Minibinder design against a Ras-associating domain-containing protein from Ecdysozoa

Target sequence: MELKVYVDNLPRLISGINRRTTCQEVIYALAHATGKTGRFVLVEKWRTSERSLAPHDKPLELLLKWGEYAQDVQFVLRCLGEHRAPSRASDETNDVPGAGGSAF

Starting binder: QNYYSYFYPFGYSEDDSEILKRAAKIFKKVSNMSDEEFIELYKKIFEEFLKKYGLKISDFDYEKGAIRIKKRLIKLLQ

The two are predicted to dock like this:
């Protein structure tokens, strides 16, 4: 079982995927292989719609739910980085890595 | 709740203080490694991860990825 995931607009193939494989495991494999660190999300795209997947979501189970539309579904690795979303100013000090307090 | 995964090559934790402790230990060890030594460590860890989950990925340049990670690890606690 293979999964195609776009990383920096290039398709990457991951083999050995099964129904229990999680998005987090896919992300770890891809981030490790490309030397990236930080925060990542796997994005599910169909036509102009996109949906961010949770770490425990299972890509093959999601494809099964798409049914006949699954062939047009794309997965994209999106790097959120360690930077905050830019608003306007560049220099900011408001948030240290330990202050995030999310994911619980 | 969280829709992202936090990747750090030597571990995973949702606790930022735990990540910092691991980074501090890794920084001291990594700062004493040559690039060649680090590349081999990075590859070994990646291969162990892939085996654990039965995954395979091809077409990657481990050396560039490992060096990029080494630089980030050294910078993280400086």
């Amino acid at each position: 079982m293979e999964l195609k995931v776009y990383v920096d607009n290039l398709p990457r193939l991951i083999s050995g995927i099964n129904r229990r494989t999680t998005c987090q495991e896919v992300i770890y494999a891809l981030a490790h292989a490309t030397g990236k660190t930080g925060r990542f999300v796997l994005v599910e795209k169909w036509r102009t719609s996109e949906r961010s997947l949770a770490p425990h979501d299972k890509p093959l189970e999601l494809l099964l739910k798409w049914g006949e539309y699954a062939q047009d579904v794309q997965f994209v690795l999106r790097c959120l980085g360690e930077h905050r979303a830019p608003s306007r100013a560049s220099d900011e000090t408001n948030d240290v890595p330990g202050a995030g307090g999310s994911a619980f | 709740q969280n829709y992202y995964s936090y990747f750090y090559p030597f571990g995973y934790s949702e606790d930022d203080s735990e990540i910092l402790k691991r980074a501090a230990k890794i920084f001291k060890k990594v700062s004493n490694m040559s690039d060649e030594e680090f590349i081999e460590l990075y590859k070994k860890i990646f291969e162990e991860f892939l085996k654990k989950y039965g995954l395979k990925i091809s077409d990657f340049d481990y050396e560039k990825g490992a060096i990029r990670i080494k630089k980030r690890l050294i910078k993280l606690l400086q």

All structures and outcomes described here are computed predictions, and none was measured in an experiment.

The first design carried L55V, which gave a large predicted loss against the starting binder. Leu55, in a binder loop, had rested against the target's Ile14 and Ile17, and with valine the binder could not be placed reliably. Valine is also hydrophobic, but its shorter, β-branched side chain may have fitted this patch poorly. The starting binder remained the working design.

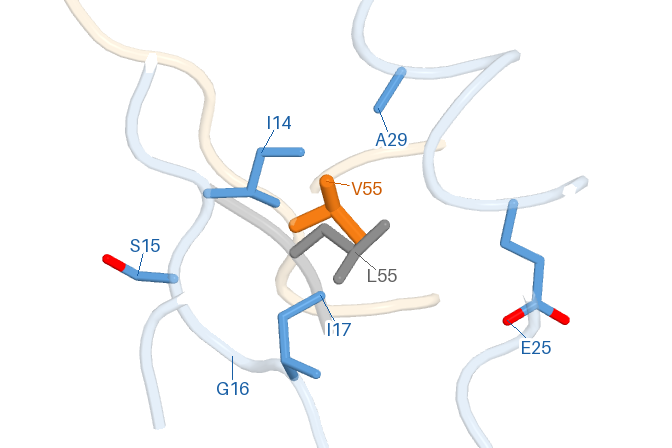
L55V laid onto the earlier pose near target Ile14 and Ile17, with the old side chain gray, the new one orange and target residues blue. These views use one predicted model apiece and draw its polar contacts as dashes; a bond that most other predictions lack is treated as absent in the text.

E14L/Y53F came out behind in the prediction and was dropped. Binder position 14 made no steady target contact as either residue, and Phe53 in helix 2 lay against target Glu25 as the tyrosine had. The pose shifted, however, separating binder Ile45, Ile57 and Asp59 from target His32, Leu30 and Arg12, respectively. The contacts did not show which mutation was responsible.

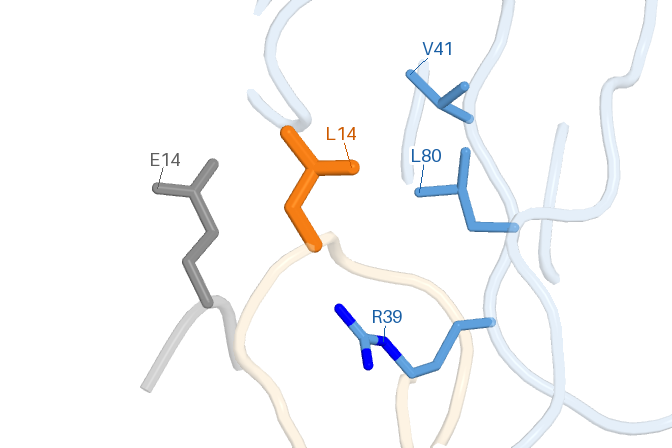
E14L near target Arg39, Val41 and Leu80, with the old binder laid onto the new pose.

S5W/P9T/E14Y/I57W was expected to reduce affinity sharply and was discarded. Ser5, in the binder's first strand, had touched target Ile27 and paired its backbone with target Phe40. Binder Ile57 had sat among the target's Ile14, Ala29, Leu30 and Ala33, while binder Pro9 and Glu14 made little or no contact. No dependable binding pose emerged. Either tryptophan could have crowded the interface, but the mutations could not be judged separately.

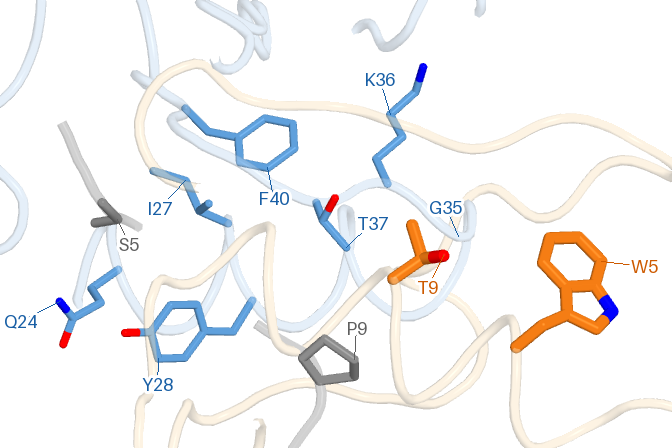
S5W and P9T laid onto the earlier pose near target Ile27, Tyr28, Thr37 and Phe40.

With L55R, the design fell far behind in the prediction, and leucine was kept. The binder's placement again became uncertain. Arginine brought a long, charged side chain to the spot beside target Ile14 and Ile17. Together with the valine result, this suggested that the site needed both leucine's nonpolar character and its shape.

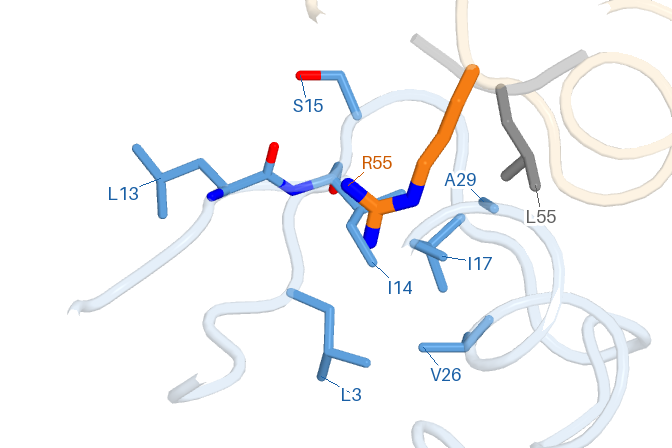
L55R laid onto the earlier pose near target Ile14, Ile17 and Ala29.

A large predicted loss followed Y42H/F46L/F60E/G65E, so the working design was unchanged. In binder helix 2, Tyr42 had hydrogen-bonded with target His32, and Phe46 had covered target Ala29, His32 and Ala33. Binder Phe60 had also touched that Ala33, while Gly65 grazed target Thr34 and Gly35. The variant had no well-defined pose. Shrinking the aromatic side chains and adding negative charge beside a largely nonpolar helix face could both have contributed.

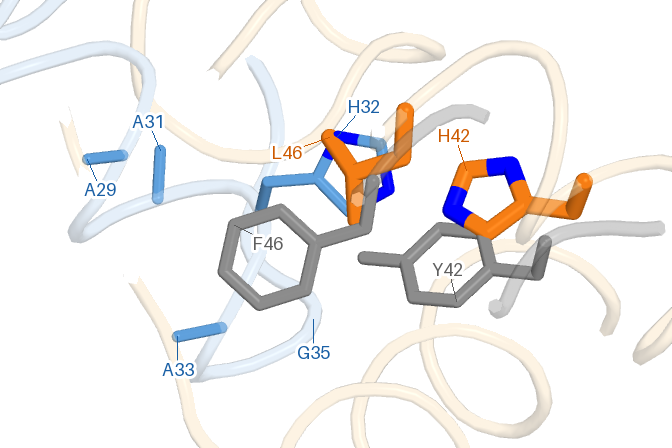
F46L and Y42H laid onto the earlier pose near target Ala29, His32 and Ala33.

I57W on its own was predicted to reduce affinity greatly and was rejected. The isoleucine had nestled between the target's strand residue Ile14 and helix residues Ala29, Leu30 and Ala33, and tryptophan left the complex unresolved. Its indole ring was probably too large for this space. This mutation alone could have accounted for the earlier loss in the design that included it.

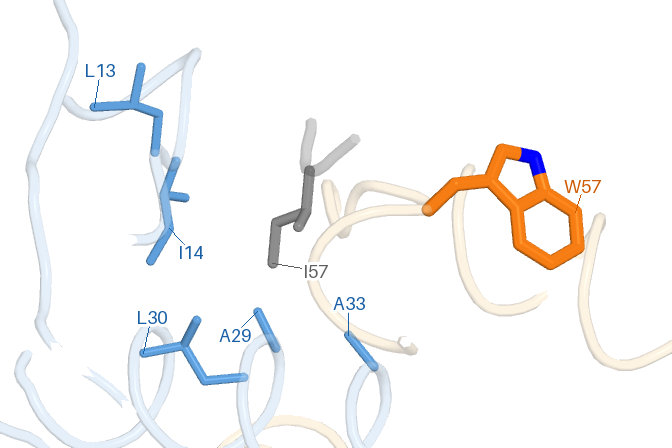
I57W laid onto the earlier pose near target Ile14, Ala29, Leu30 and Ala33.

F7M/G65S produced a predicted gain and became the working design. Binder Phe7 had contacted target Tyr28, Ala31, His32 and Phe40 and paired its backbone with target Gly38. Met7 instead lay against target Thr37 and His83, while binder Tyr6 took over the backbone pairing and most of the old site, so the strand had apparently slipped by one residue. Along it, binder Ser5 left target Ile27, and binder Tyr4 moved from target Arg39 and Leu80 to Gln24. In helix 3, Ser65 made a hydrogen bond to the backbone of target His32, which glycine had not. The gain could have come from the rearrangement, that bond or both.

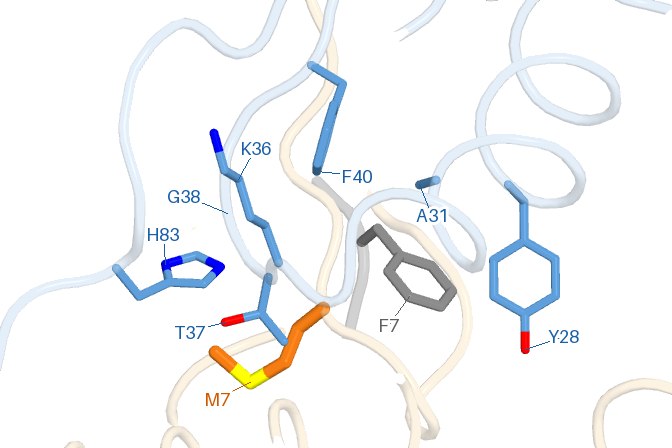
F7M with target Tyr28, Ala31, Thr37, Phe40 and His83.

Y6H/M7F/Y53K/I69A came out ahead in the prediction and was carried forward. Binder His6 kept the tyrosine's contacts with target Tyr28, Ala31 and Phe40 and its pairing with Gly38. The restored Phe7 stayed by target His83 without returning to its original site. Lys53 formed a salt bridge with target Glu25, supplying a complementary charge that tyrosine lacked, whereas Ala69 only brushed target Gly35, which the isoleucine had contacted. Binder Tyr42 also rearranged its hydrogen bonds with target His32. The salt bridge was a plausible source of the gain, though it was never tested alone.

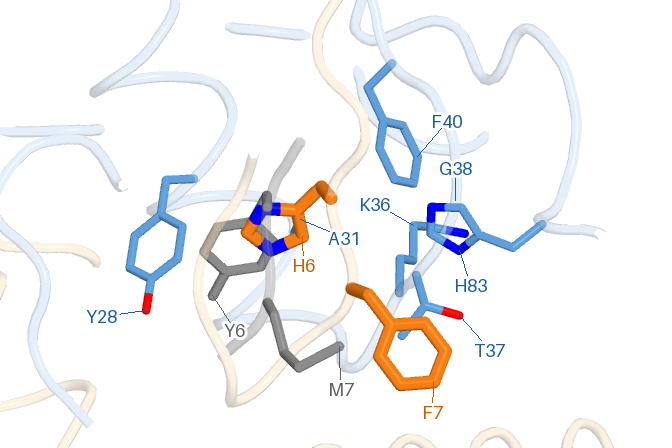
Y6H and M7F with target Tyr28, Ala31, Gly38, Phe40 and His83.

G11S/F49Q brought a large predicted loss and was set aside. Phe49 in binder helix 2 had spread across target Glu25, Tyr28 and Ala29, while Gly11 in the second strand only skimmed that Tyr28. The variant could not be positioned with confidence. Glutamine would have replaced a broad nonpolar surface with a polar amide, and serine may have restricted the backbone.

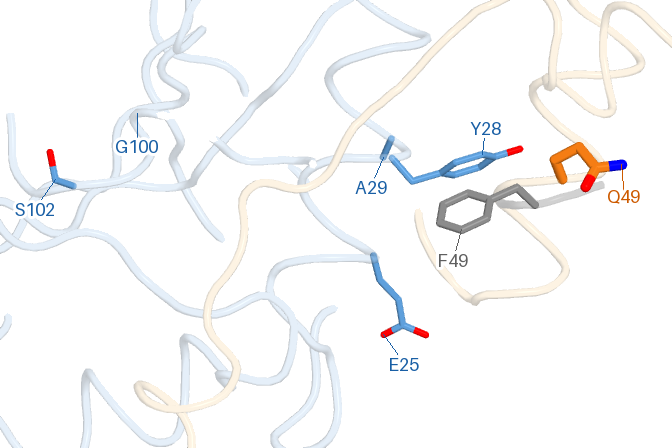
F49Q with target Glu25, Tyr28 and Ala29.

The prediction put I26M/F46S/K56D/L76I far behind the working design, which was retained. Binder Ser46 hydrogen-bonded to target His32 but gave up the phenylalanine's contacts with target Ala29 and Ala33. Asp56 preserved the backbone pairing with target Ser15, and Met26 made no steady target contact. Ile76 traded contact with target His83 for a backbone hydrogen bond with target Ala85. The pose shifted, and binder Tyr3 and Tyr4 lost contacts. One possible reading was that the new polar bonds did not make up for the missing aromatic ring.

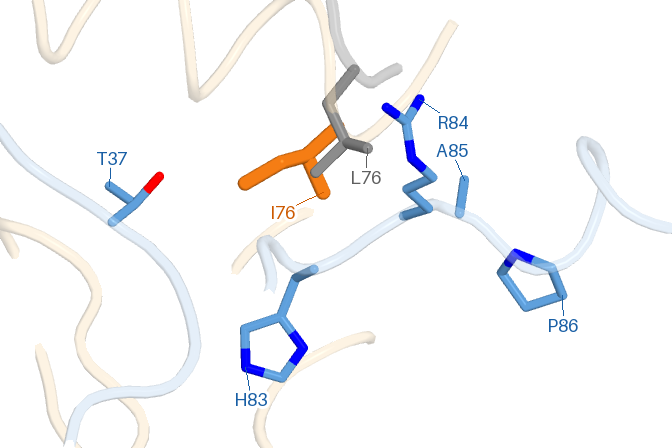
L76I with target His83, Arg84 and Ala85.

Y12R/F46L/I57F/A69V was expected to reduce affinity substantially and was not kept. Binder Tyr12 had hydrogen-bonded to target Gln24 and leaned on target Tyr28, while Ala69 was marginal to the interface. The other mutations shrank Phe46 over the target helix and enlarged Ile57 beside target Ile14 and Leu30. No reliable pose was found. Phenylalanine may have crowded the site as tryptophan seemed to, but the cause could not be isolated.

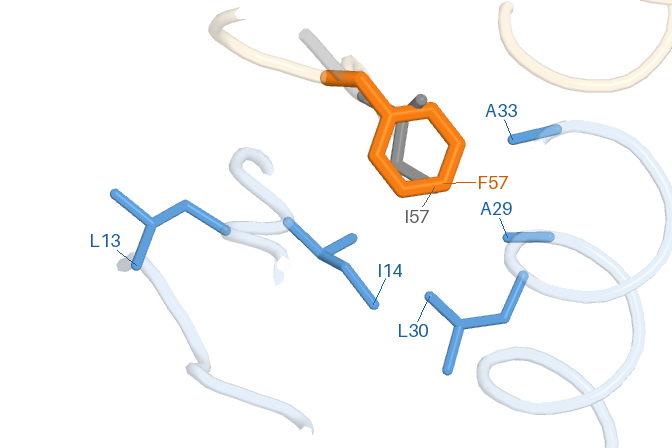
I57F with target Ile14, Ala29, Leu30 and Ala33.

For F49D/R68I the result was a large predicted loss, leaving the working design as it was. Binder Asp49 hydrogen-bonded to target Tyr28 but no longer reached target Glu25 or Ala29, and its negative charge was probably unwelcome near that glutamate. Ile68 still touched target Gly35 but could not make the arginine's hydrogen bond to the backbone of target Thr34. The pose shifted as well. Both designs with a polar residue at position 49 had fared badly, although each carried another mutation.

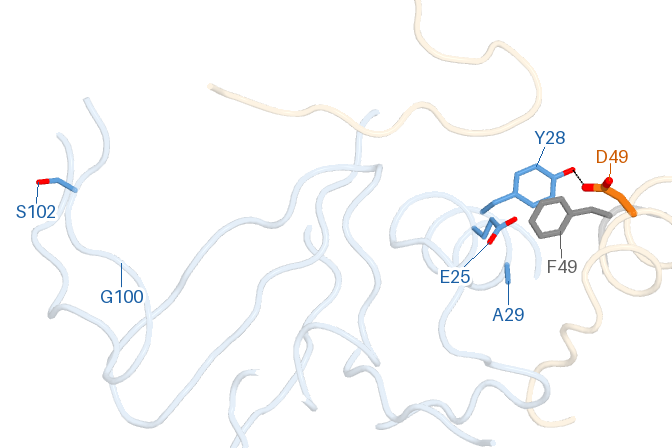
F49D with target Glu25, Tyr28 and Ala29.

G11Y came out far behind in the prediction and was discarded. Binder Gly11 had made only a glancing contact with target Tyr28, yet with tyrosine the binding pose became uncertain. The position may have needed glycine's backbone freedom or lacked room for a side chain. Either explanation would also fit the earlier design containing Ser11.

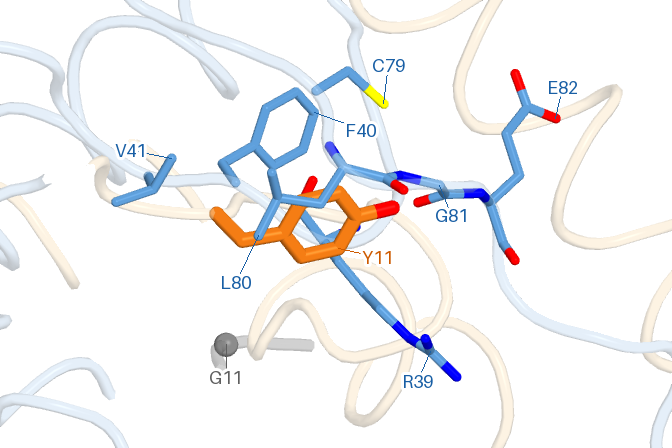
G11Y laid onto the earlier pose near target Arg39, Phe40, Val41 and Leu80.

Affinity was predicted to fall steeply with Y42E, and tyrosine was retained. Binder Tyr42 had lain against target His32, with its backbone bonded to the histidine side chain and its hydroxyl to the histidine backbone. With glutamate, the binder had no clear placement. Glutamate lacks both the ring and the hydroxyl donor, suggesting that tyrosine's shape and hydrogen bonding mattered here.

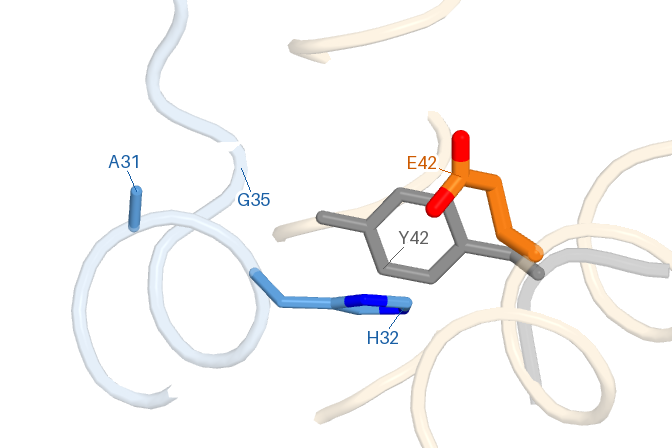
Y42E laid onto the earlier pose near target Ala31, His32 and Gly35.

D59S gave a predicted loss and was not adopted. The backbone of Asp59, in a binder loop, had hydrogen-bonded to target Arg12, whereas serine scarcely reached it. The pose shifted, altering the bonds between binder Tyr42 and target His32 and parting binder Phe46 from target Ala33. Since the lost bond at position 59 came from the backbone, aspartate may have helped indirectly, by shaping the loop or attracting the arginine.

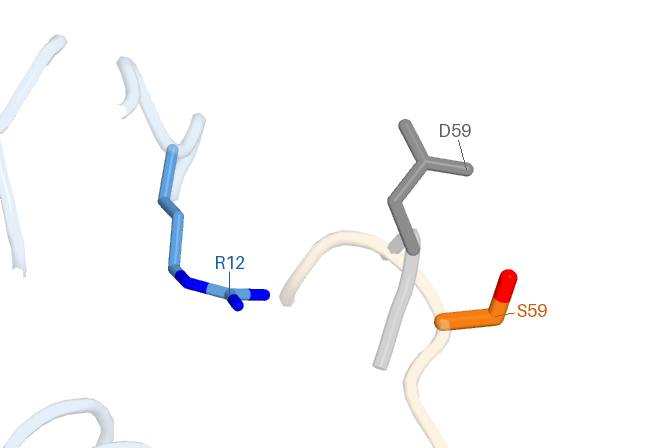
D59S with target Arg12.

Y8P was expected to enhance affinity, and it became the working design. Tyr8, in the loop after the binder's first strand, had touched target Tyr28 and His32. Proline kept those contacts and added target Ala31, while binder Leu76 gained contact with target Arg84. The compact ring probably sat closer to the target helix, and it may also have stiffened the loop next to binder Pro9.

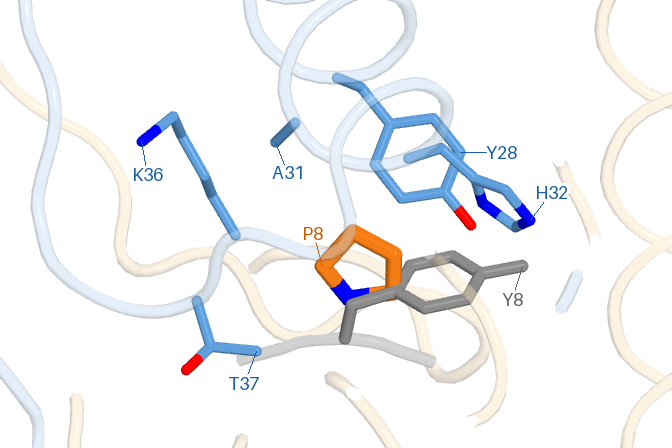
Y8P with target Tyr28, Ala31 and His32.

L77V led to a large predicted loss and was rejected. Neither residue at this position in binder helix 3 made steady contact with the target. Even so, the pose shifted: binder Ser5 lost its hydrogen bond to target His83, and binder Tyr42 and Ile45 lost interactions with target His32. Local contacts did not explain this, though valine's smaller size and weaker helix preference may have disturbed the binder's fold.

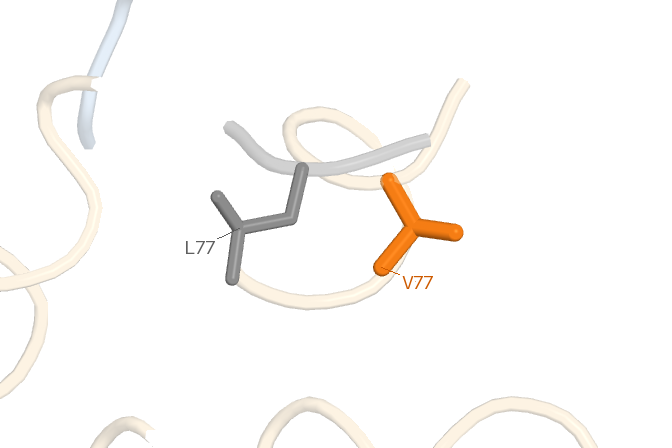
L77V with the old binder laid onto the new pose and no target residue close enough to be drawn.

The best design overall was the one that added Y8P. It carried Y6H/Y8P/Y53K/G65S/I69A relative to the start, position 7 having returned to phenylalanine. It came out far ahead of the starting binder in the prediction, with a confidently modelled interface.

Final binder: QNYYSHFPPFGYSEDDSEILKRAAKIFKKVSNMSDEEFIELYKKIFEEFLKKKGLKISDFDYEKSAIRAKKRLIKLLQ

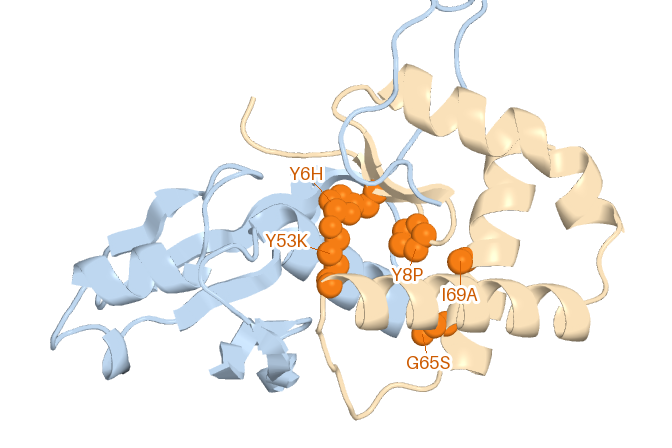
The whole final complex, with the target pale blue, the binder pale orange and side chains that differ from the start as orange spheres.

For this target, the predictions favored covering the helix from Gln24 to Thr34 with aromatic and compact nonpolar side chains. On the binder, that meant Tyr42 against target His32, Phe46 and Phe49 around target Ala29, and Pro8 by target Tyr28 and Ala31. Binder Leu55 and Ile57 supplied aliphatic side chains of suitable size beside target Ile17 and Ile14. Backbone hydrogen bonds flanked this patch, joining binder His6, Lys56 and Asp59 to target Gly38, Ser15 and Arg12. Binder Phe7 and Leu76 lay against target His83. A positive Lys53 opposite target Glu25 and a small hydrogen-bonding Ser65 near target Ala33 were also part of the favored design, though both arrived with other mutations.

The predictions argued against valine or arginine at binder position 55, bulky aromatics at 57, glutamate at 42 and serine at 59. Less directly, they disfavored smaller or polar replacements for Phe46 and Phe49. They also favored keeping binder Gly11 and Leu77, where mutations were costly even though the original residues made little or no contact with the target.